# Minibinder substitutions against a NIPSNAP family protein

The target is a NIPSNAP family protein from Actinomycetes, possibly a single domain of it.

Target sequence: MSAPDTHPPQLELRRYHAVSGRYEALLDRFEQHTLGLFTRHHMTSLGYWTPENEPDVLVYLLRHDGDPTENWAAFQDDPEWQRVKELTTADGPLTVSIESTFLRETRLNESLPA

Starting binder: QRLLTAAEFERERKAMSAAIREGQRAVVAMLRERGITDSAERRQYMEQFQQPKKQDFRRLLRRAGLPAEVFAEYWLQN

The predicted pose of the binder on its target:
Amino acid sequence: MSAPDTHPPQLELRRYHAVSGRYEALLDRFEQHTLGLFTRHHMTSLGYWTPENEPDVLVYLLRHDGDPTENWAAFQDDPEWQRVKELTTADGPLTVSIESTFLRETRLNESLPA
Amino acid sequence: QRLLTAAEFERERKAMSAAIREGQRAVVAMLRERGITDSAERRQYMEQFQQPKKQDFRRLLRRAGLPAEVFAEYWLQN
């Protein structure tokens, strides 16, 4: 038996629940600002989805190049992000909850068809 | 006691957020200085720093009369 074997890159699954009526504003903030800031801070977007039965939820997968703890600290410390948050929430919050799950690769990835 | 005004809340929120960011920089510096490289271990140290700060934020929201549901948005702004 071996301990769980983690291989770079580190993957983070995130789930945002938007305030009712604010889902499109949340997507606008991502498109106009957040996606670029992720790239600046070594977080590569792998995809963005909304569950078919949860229209106010945004699910996305990030790949971290480097340490996620440092990446997030730097992201939050970015004055452009601080300004974006103030501008985009001037009329109230966009987000009710945020969930984050770091994922460990499984052996099944070696079994995927080429 | 009376609720904070919007201006008082914003002043305290910004000050608390700036202090939190400074603390997060200090955690990163400590992880580097001690040579802690395991990602899960690094997250655990950051979470240990953040937890009492999250409670402080929740108290600030209550002092401003804001519902608990807005915590996620304001925490992300720190």

The structures and binding effects below may be plausible, but all are computed, not measured.

## Round 1: L76->M

L76->M is computed to be neutral. In the binder's C-terminal loop, leucine rests against target I98 and makes a backbone hydrogen bond to target W81. Methionine makes both kinds of contact with target Q76 instead. The exchange appears even, and the starting design remains the incumbent.

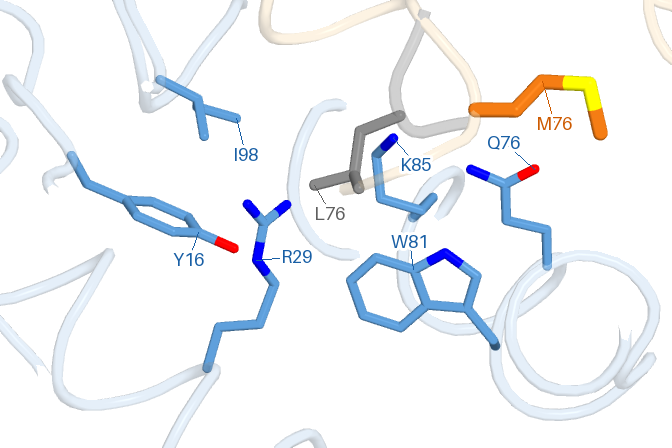
L76->M near target Q76, W81 and I98, with the old side chain gray, the new one orange and target residues blue. The close-ups each come from a single predicted structure, whose polar contacts are dashed; only those that persist from model to model count as bonds in the text.

## Round 2: R32->E/R42->Q/A72->G

The calculation strongly disfavors R32->E/R42->Q/A72->G. Binder R32 in helix 1 and R42 in helix 2 both form salt bridges with target E70, and R42 also pairs with target D67. Their replacements reach target H7 instead, while G72 in helix 3 gives up alanine's contact with target S97, and the binder shifts position. Removing positive charge and adding a carboxylate near an acidic patch is a likely cause, though glycine may also weaken the helix.

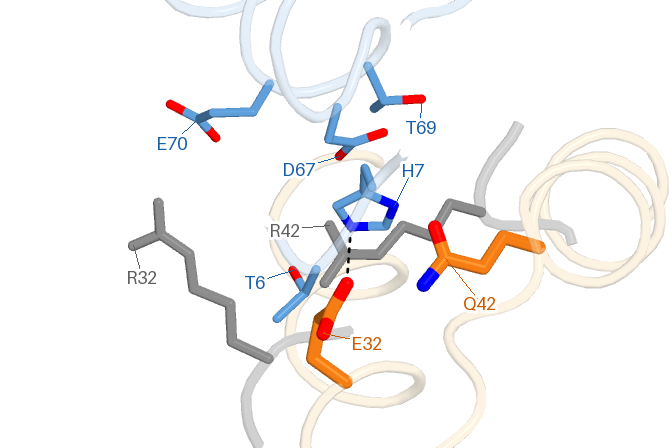
R42->Q and R32->E with target H7, D67 and E70.

## Round 3: R25->Y/R42->T/A72->S

R25->Y/R42->T/A72->S is computed to be unfavorable. In helix 1, tyrosine replaces the salt bridge to target D77 with a hydrogen bond and packing. The short T42 lies against target T69 and loses arginine's ionic pairing, while S72 keeps the contact with target S97. Weaker charge complementarity could again be responsible, although no substitution is tested alone.

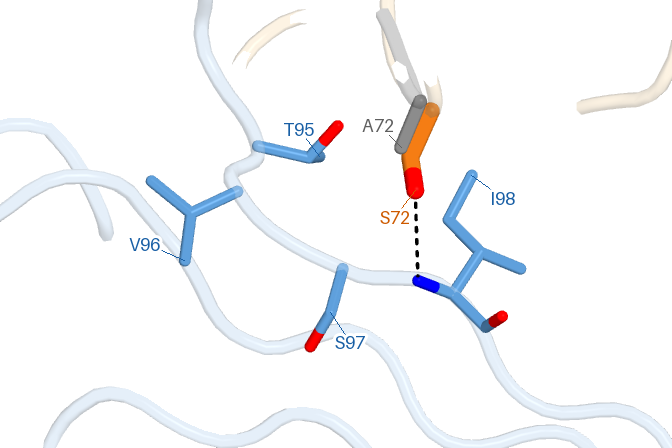
A72->S beside target V96, S97 and I98.

## Round 4: Q77->T

With Q77->T, the calculation sees essentially no change. The loop glutamine lies along target K85 and hydrogen bonds to target T89, whereas threonine only grazes target Q76. Those glutamine contacts seem dispensable.

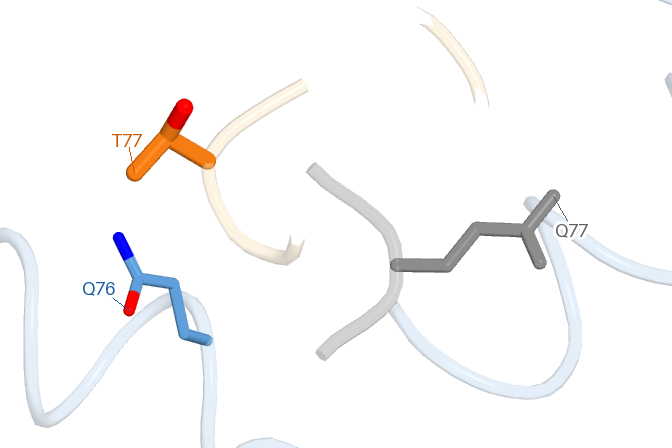
Q77->T near target Q76, with the old binder overlaid on the new pose.

## Round 5: R25->Q

R25->Q is neither favored nor disfavored. Glutamine loses the salt bridge to target D77 and merely brushes that residue and target A73 and A74. Binder R21 also pairs with D77, which may explain why this charge can be spared.

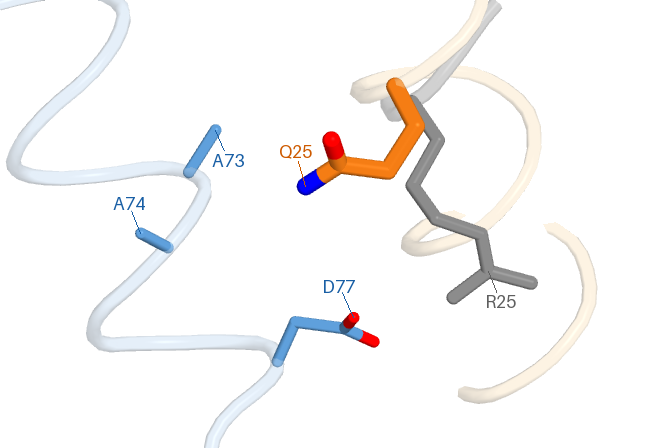
R25->Q facing target A73, A74 and D77.

## Round 6: V70->W

The calculation favors V70->W, and this variant becomes the incumbent. Both residues sit in binder helix 3 against P93, in a target loop. The partner is unchanged, so the contacts alone do not explain the gain. A broad indole ring can cover more of a proline than valine can, which is a plausible reason.

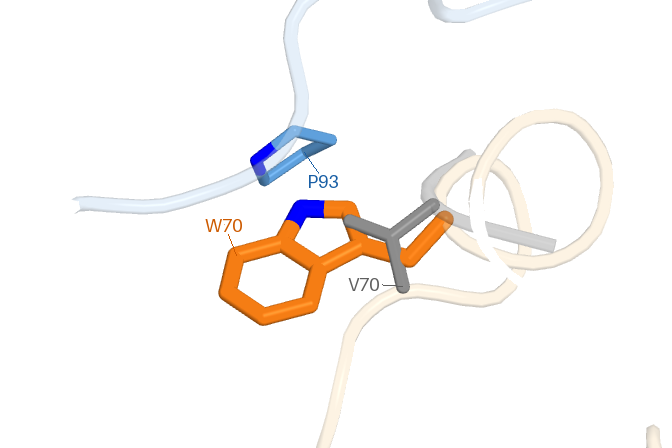
V70->W against target P93.

## Round 7: K14->R

K14->R comes out level with the incumbent and is not kept. Either side chain forms a salt bridge from helix 1 to target E86, as expected when the charge and a long reach are preserved.

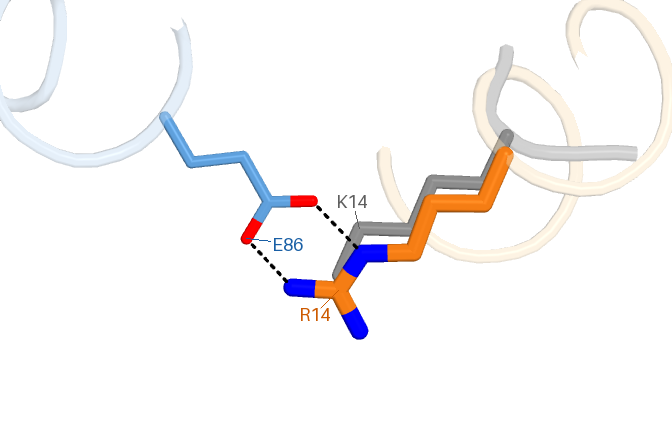
K14->R with target E86.

## Round 8: V28->I/W75->M/Q77->P

V28->I/W75->M/Q77->P is computed to be favorable, and all three substitutions join W70 in the new incumbent. In helix 1, isoleucine keeps valine's contact with target E70. The larger change is at the binder's C-terminus, where neither W75 nor Q77 holds a steady contact in the round 6 design.

M75, at the end of helix 3, now makes a backbone hydrogen bond to target Q76. P77 nestles against target W72 and Q76, with a backbone hydrogen bond to target R14. The neighboring binder N78 gains contact with target Y16 and a hydrogen bond to target K85. Proline restricts the backbone and may help seat this tail, but the benefit cannot be assigned to any one substitution.

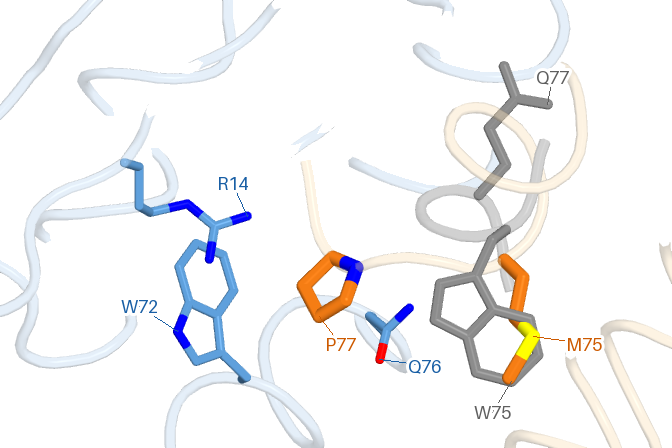
Q77->P and W75->M with target R14, W72 and Q76, the old binder overlaid on the new pose.

## Round 9: W70->D/E73->L/P77->N

W70->D/E73->L/P77->N is heavily disfavored by the calculation. Binder E73, in helix 3, forms salt bridges with target R29 and K85 and hydrogen bonds to the target's L94 and T95 backbone and T95 side chain. Leucine can do none of this and settles against target I98. Meanwhile D70 trades target P93 for V96, and N77 loses proline's hold on target R14 and W72. Any of these losses could contribute.

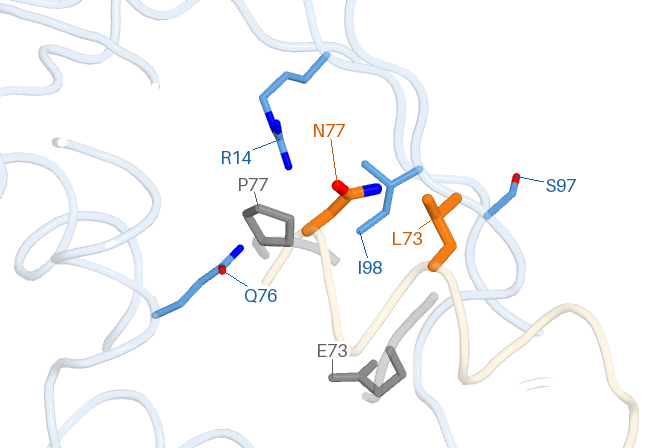
E73->L and P77->N near target R14, Q76, S97 and I98, with the old binder overlaid on the new pose.

## Round 10: K14->R

On the current incumbent, K14->R is again computed to be neutral. The salt bridge to target E86 persists, suggesting that lysine and arginine are interchangeable here.

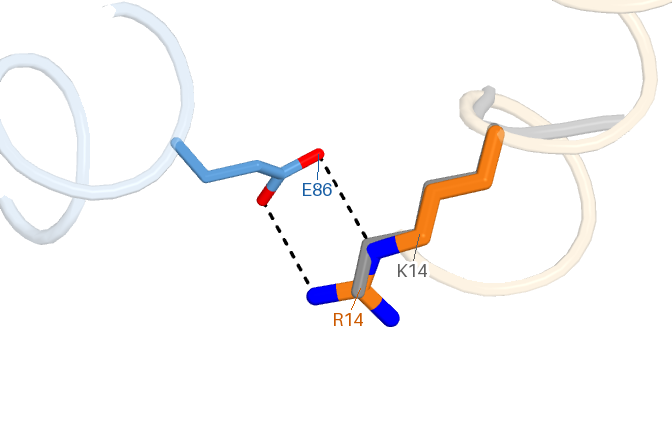
K14->R beside target E86.

## Round 11: E73->M

E73->M alone is computed to be highly unfavorable. Methionine retains the backbone hydrogen bond to target K85 and still lies against target T89 and P93. However, the salt bridges to target R29 and K85 disappear, as do the hydrogen bonds to target L94 and T95. Since a similarly long side chain cannot stand in, the site appears to need the carboxylate itself. This loss could also account for much of round 9.

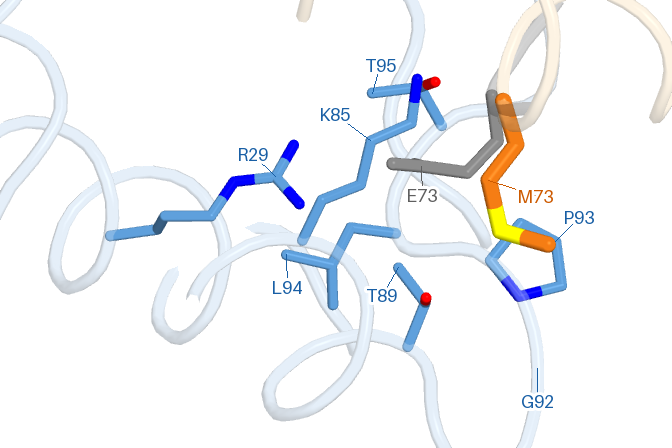
E73->M among target R29, K85, T89, P93, L94 and T95.

## Round 12: E10->D

The calculation is indifferent to E10->D. This helix 1 residue sits near the like charge of target E86, and the shorter aspartate remains close to it. Any repulsion presumably persists.

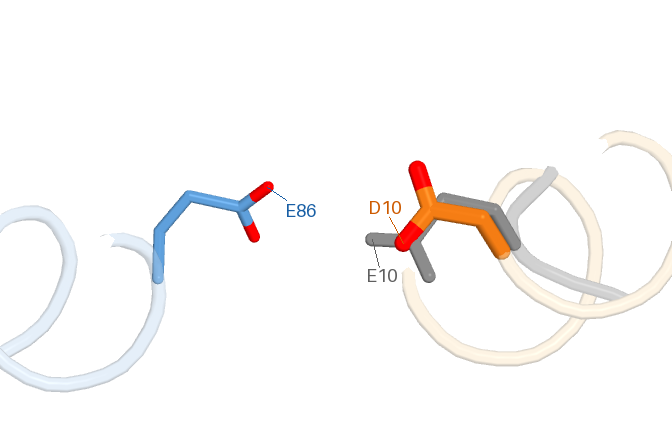
E10->D near target E86.

## Round 13: A6->K/K14->R/R42->H

A6->K/K14->R/R42->H makes no appreciable computed difference. K6 in helix 1 just reaches target A90, where alanine had no steady contact, and R14 keeps the pairing with target E86. H42 gives up the salt bridges to target D67 and E70 but hydrogen bonds to D67, as binder S39 now does too. Arginine is therefore replaceable in this context, perhaps because D67 still has polar partners.

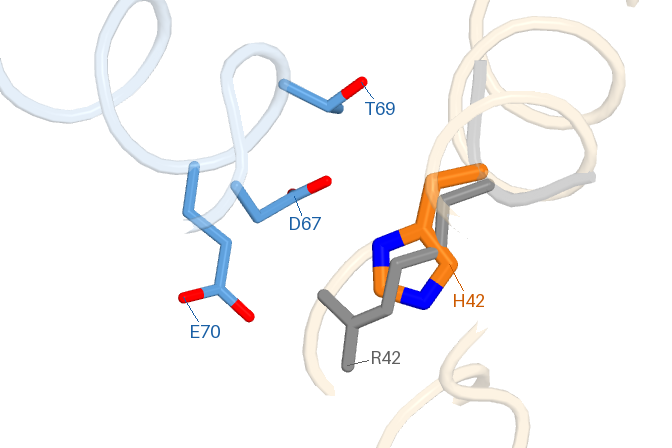
R42->H with target D67, T69 and E70.

## Round 14: A6->K/K14->R/S17->E

The computed effect of A6->K/K14->R/S17->E is also negligible. K6 hydrogen bonds to the backbone of target A90, and R14 pairs with target E86. In helix 1, E17 forms a salt bridge to target K85 that serine lacked, while binder E73 loses its packing and backbone hydrogen bond with that lysine. The gains and losses may cancel.

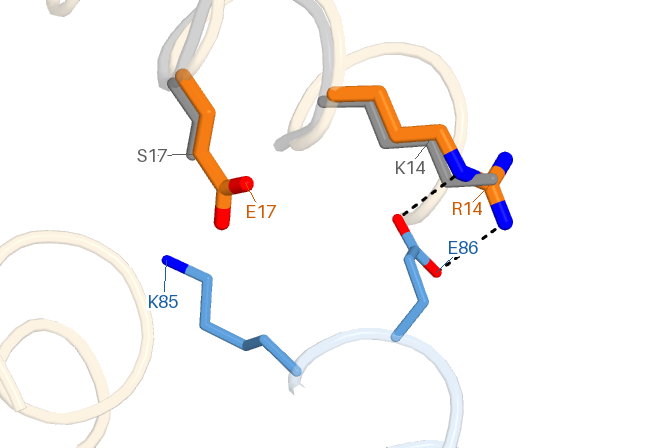
K14->R and S17->E with target K85 and E86.

## Round 15: W70->A/E73->Y/L76->F

The calculation disfavors W70->A/E73->Y/L76->F by a wide margin. Alanine scarcely reaches target P93, and F76 loses leucine's contact with target I98. Y73 touches P93 but reproduces neither glutamate's salt bridges nor its hydrogen bonds to target L94 and T95. Round 11 makes the missing carboxylate the leading suspect, though the other substitutions may add to the cost.

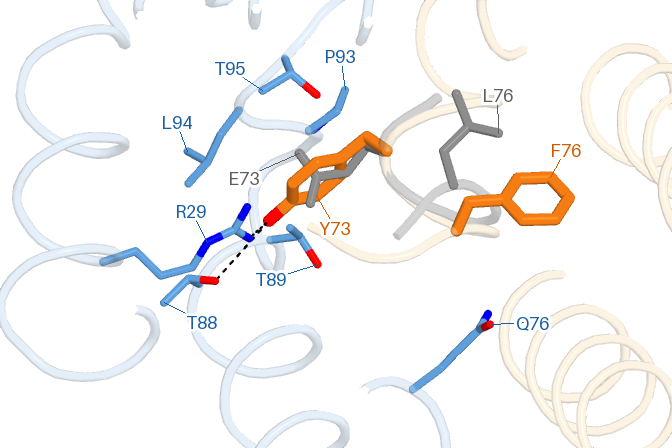
E73->Y and L76->F near target R29, Q76, P93, L94 and T95.

## Round 16: K14->R/S17->E/R42->H

K14->R/S17->E/R42->H is computed to be on a par with the incumbent. R14 pairs with target E86, and H42 and binder S39 again hydrogen bond to target D67. This time E17 only skims target K85, and binder E73 loses its contacts with K85, including the salt bridge. That this is tolerated suggests E73's value lies more with target R29, L94 and T95.

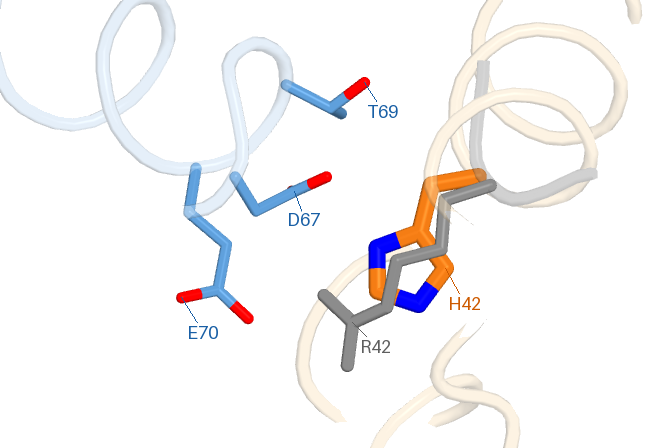
R42->H beside target D67, T69 and E70.

## Round 17: F49->Y

F49->Y leaves the computed outcome about the same. Neither ring makes steady contact with the target from this helix 2 position, so the added hydroxyl has no evident partner there.

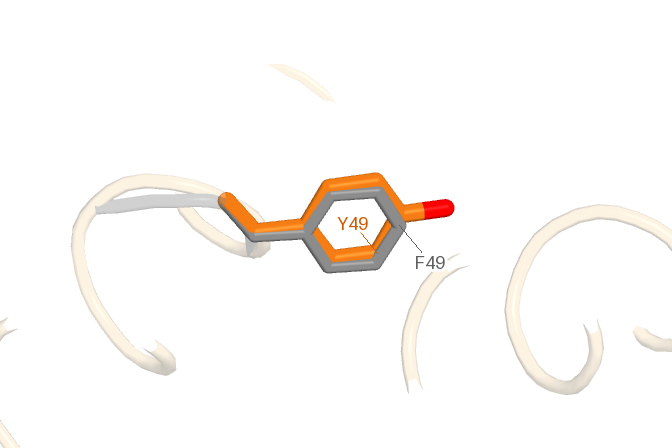
F49->Y, with no target residue close enough to be drawn.

## The final design and what the target wants

The best design is the round 8 incumbent, carrying V28->I/V70->W/W75->M/Q77->P. The calculation favors it over the start and models its interface with confidence.

Final binder: QRLLTAAEFERERKAMSAAIREGQRAVIAMLRERGITDSAERRQYMEQFQQPKKQDFRRLLRRAGLPAEWFAEYMLPN

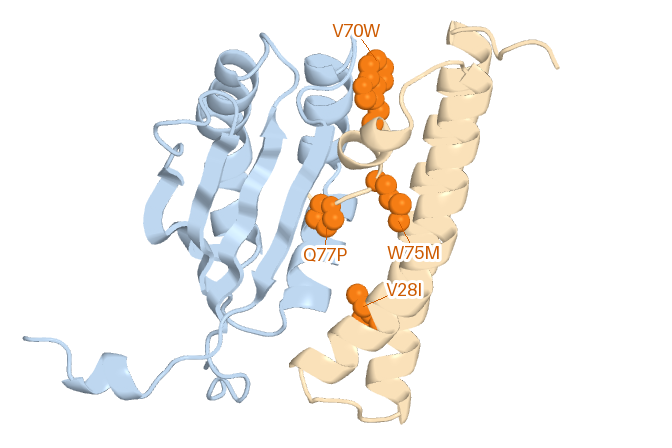
The final complex, with the target pale blue, the binder pale orange and side chains that differ from the start as orange spheres.

Above all, the predictions favor glutamate at binder position 73, where it meets target R29, K85 and the L94–T95 loop. Nearby, they favor tryptophan over valine at position 70, against target P93. M75 and P77, introduced together with I28, go with a tail seated against target R14, Y16, W72 and Q76.

The rest of the modelled interface relies largely on basic binder residues facing target acids: R13 and K14 at E86, R21 and R25 at D77, and R32 and R42 at the D67/E70 patch. There is some latitude, since arginine at 14, glutamine at 25 and, alongside other substitutions, histidine at 42 are all computed to be tolerated.

The predictions argue most strongly against replacing binder E73 with a hydrophobic or aromatic residue. They also caution against removing several arginines at once, although those variants changed position 72 as well. Extra contacts from binder positions 6 and 17 bring no computed advantage in the combinations tried.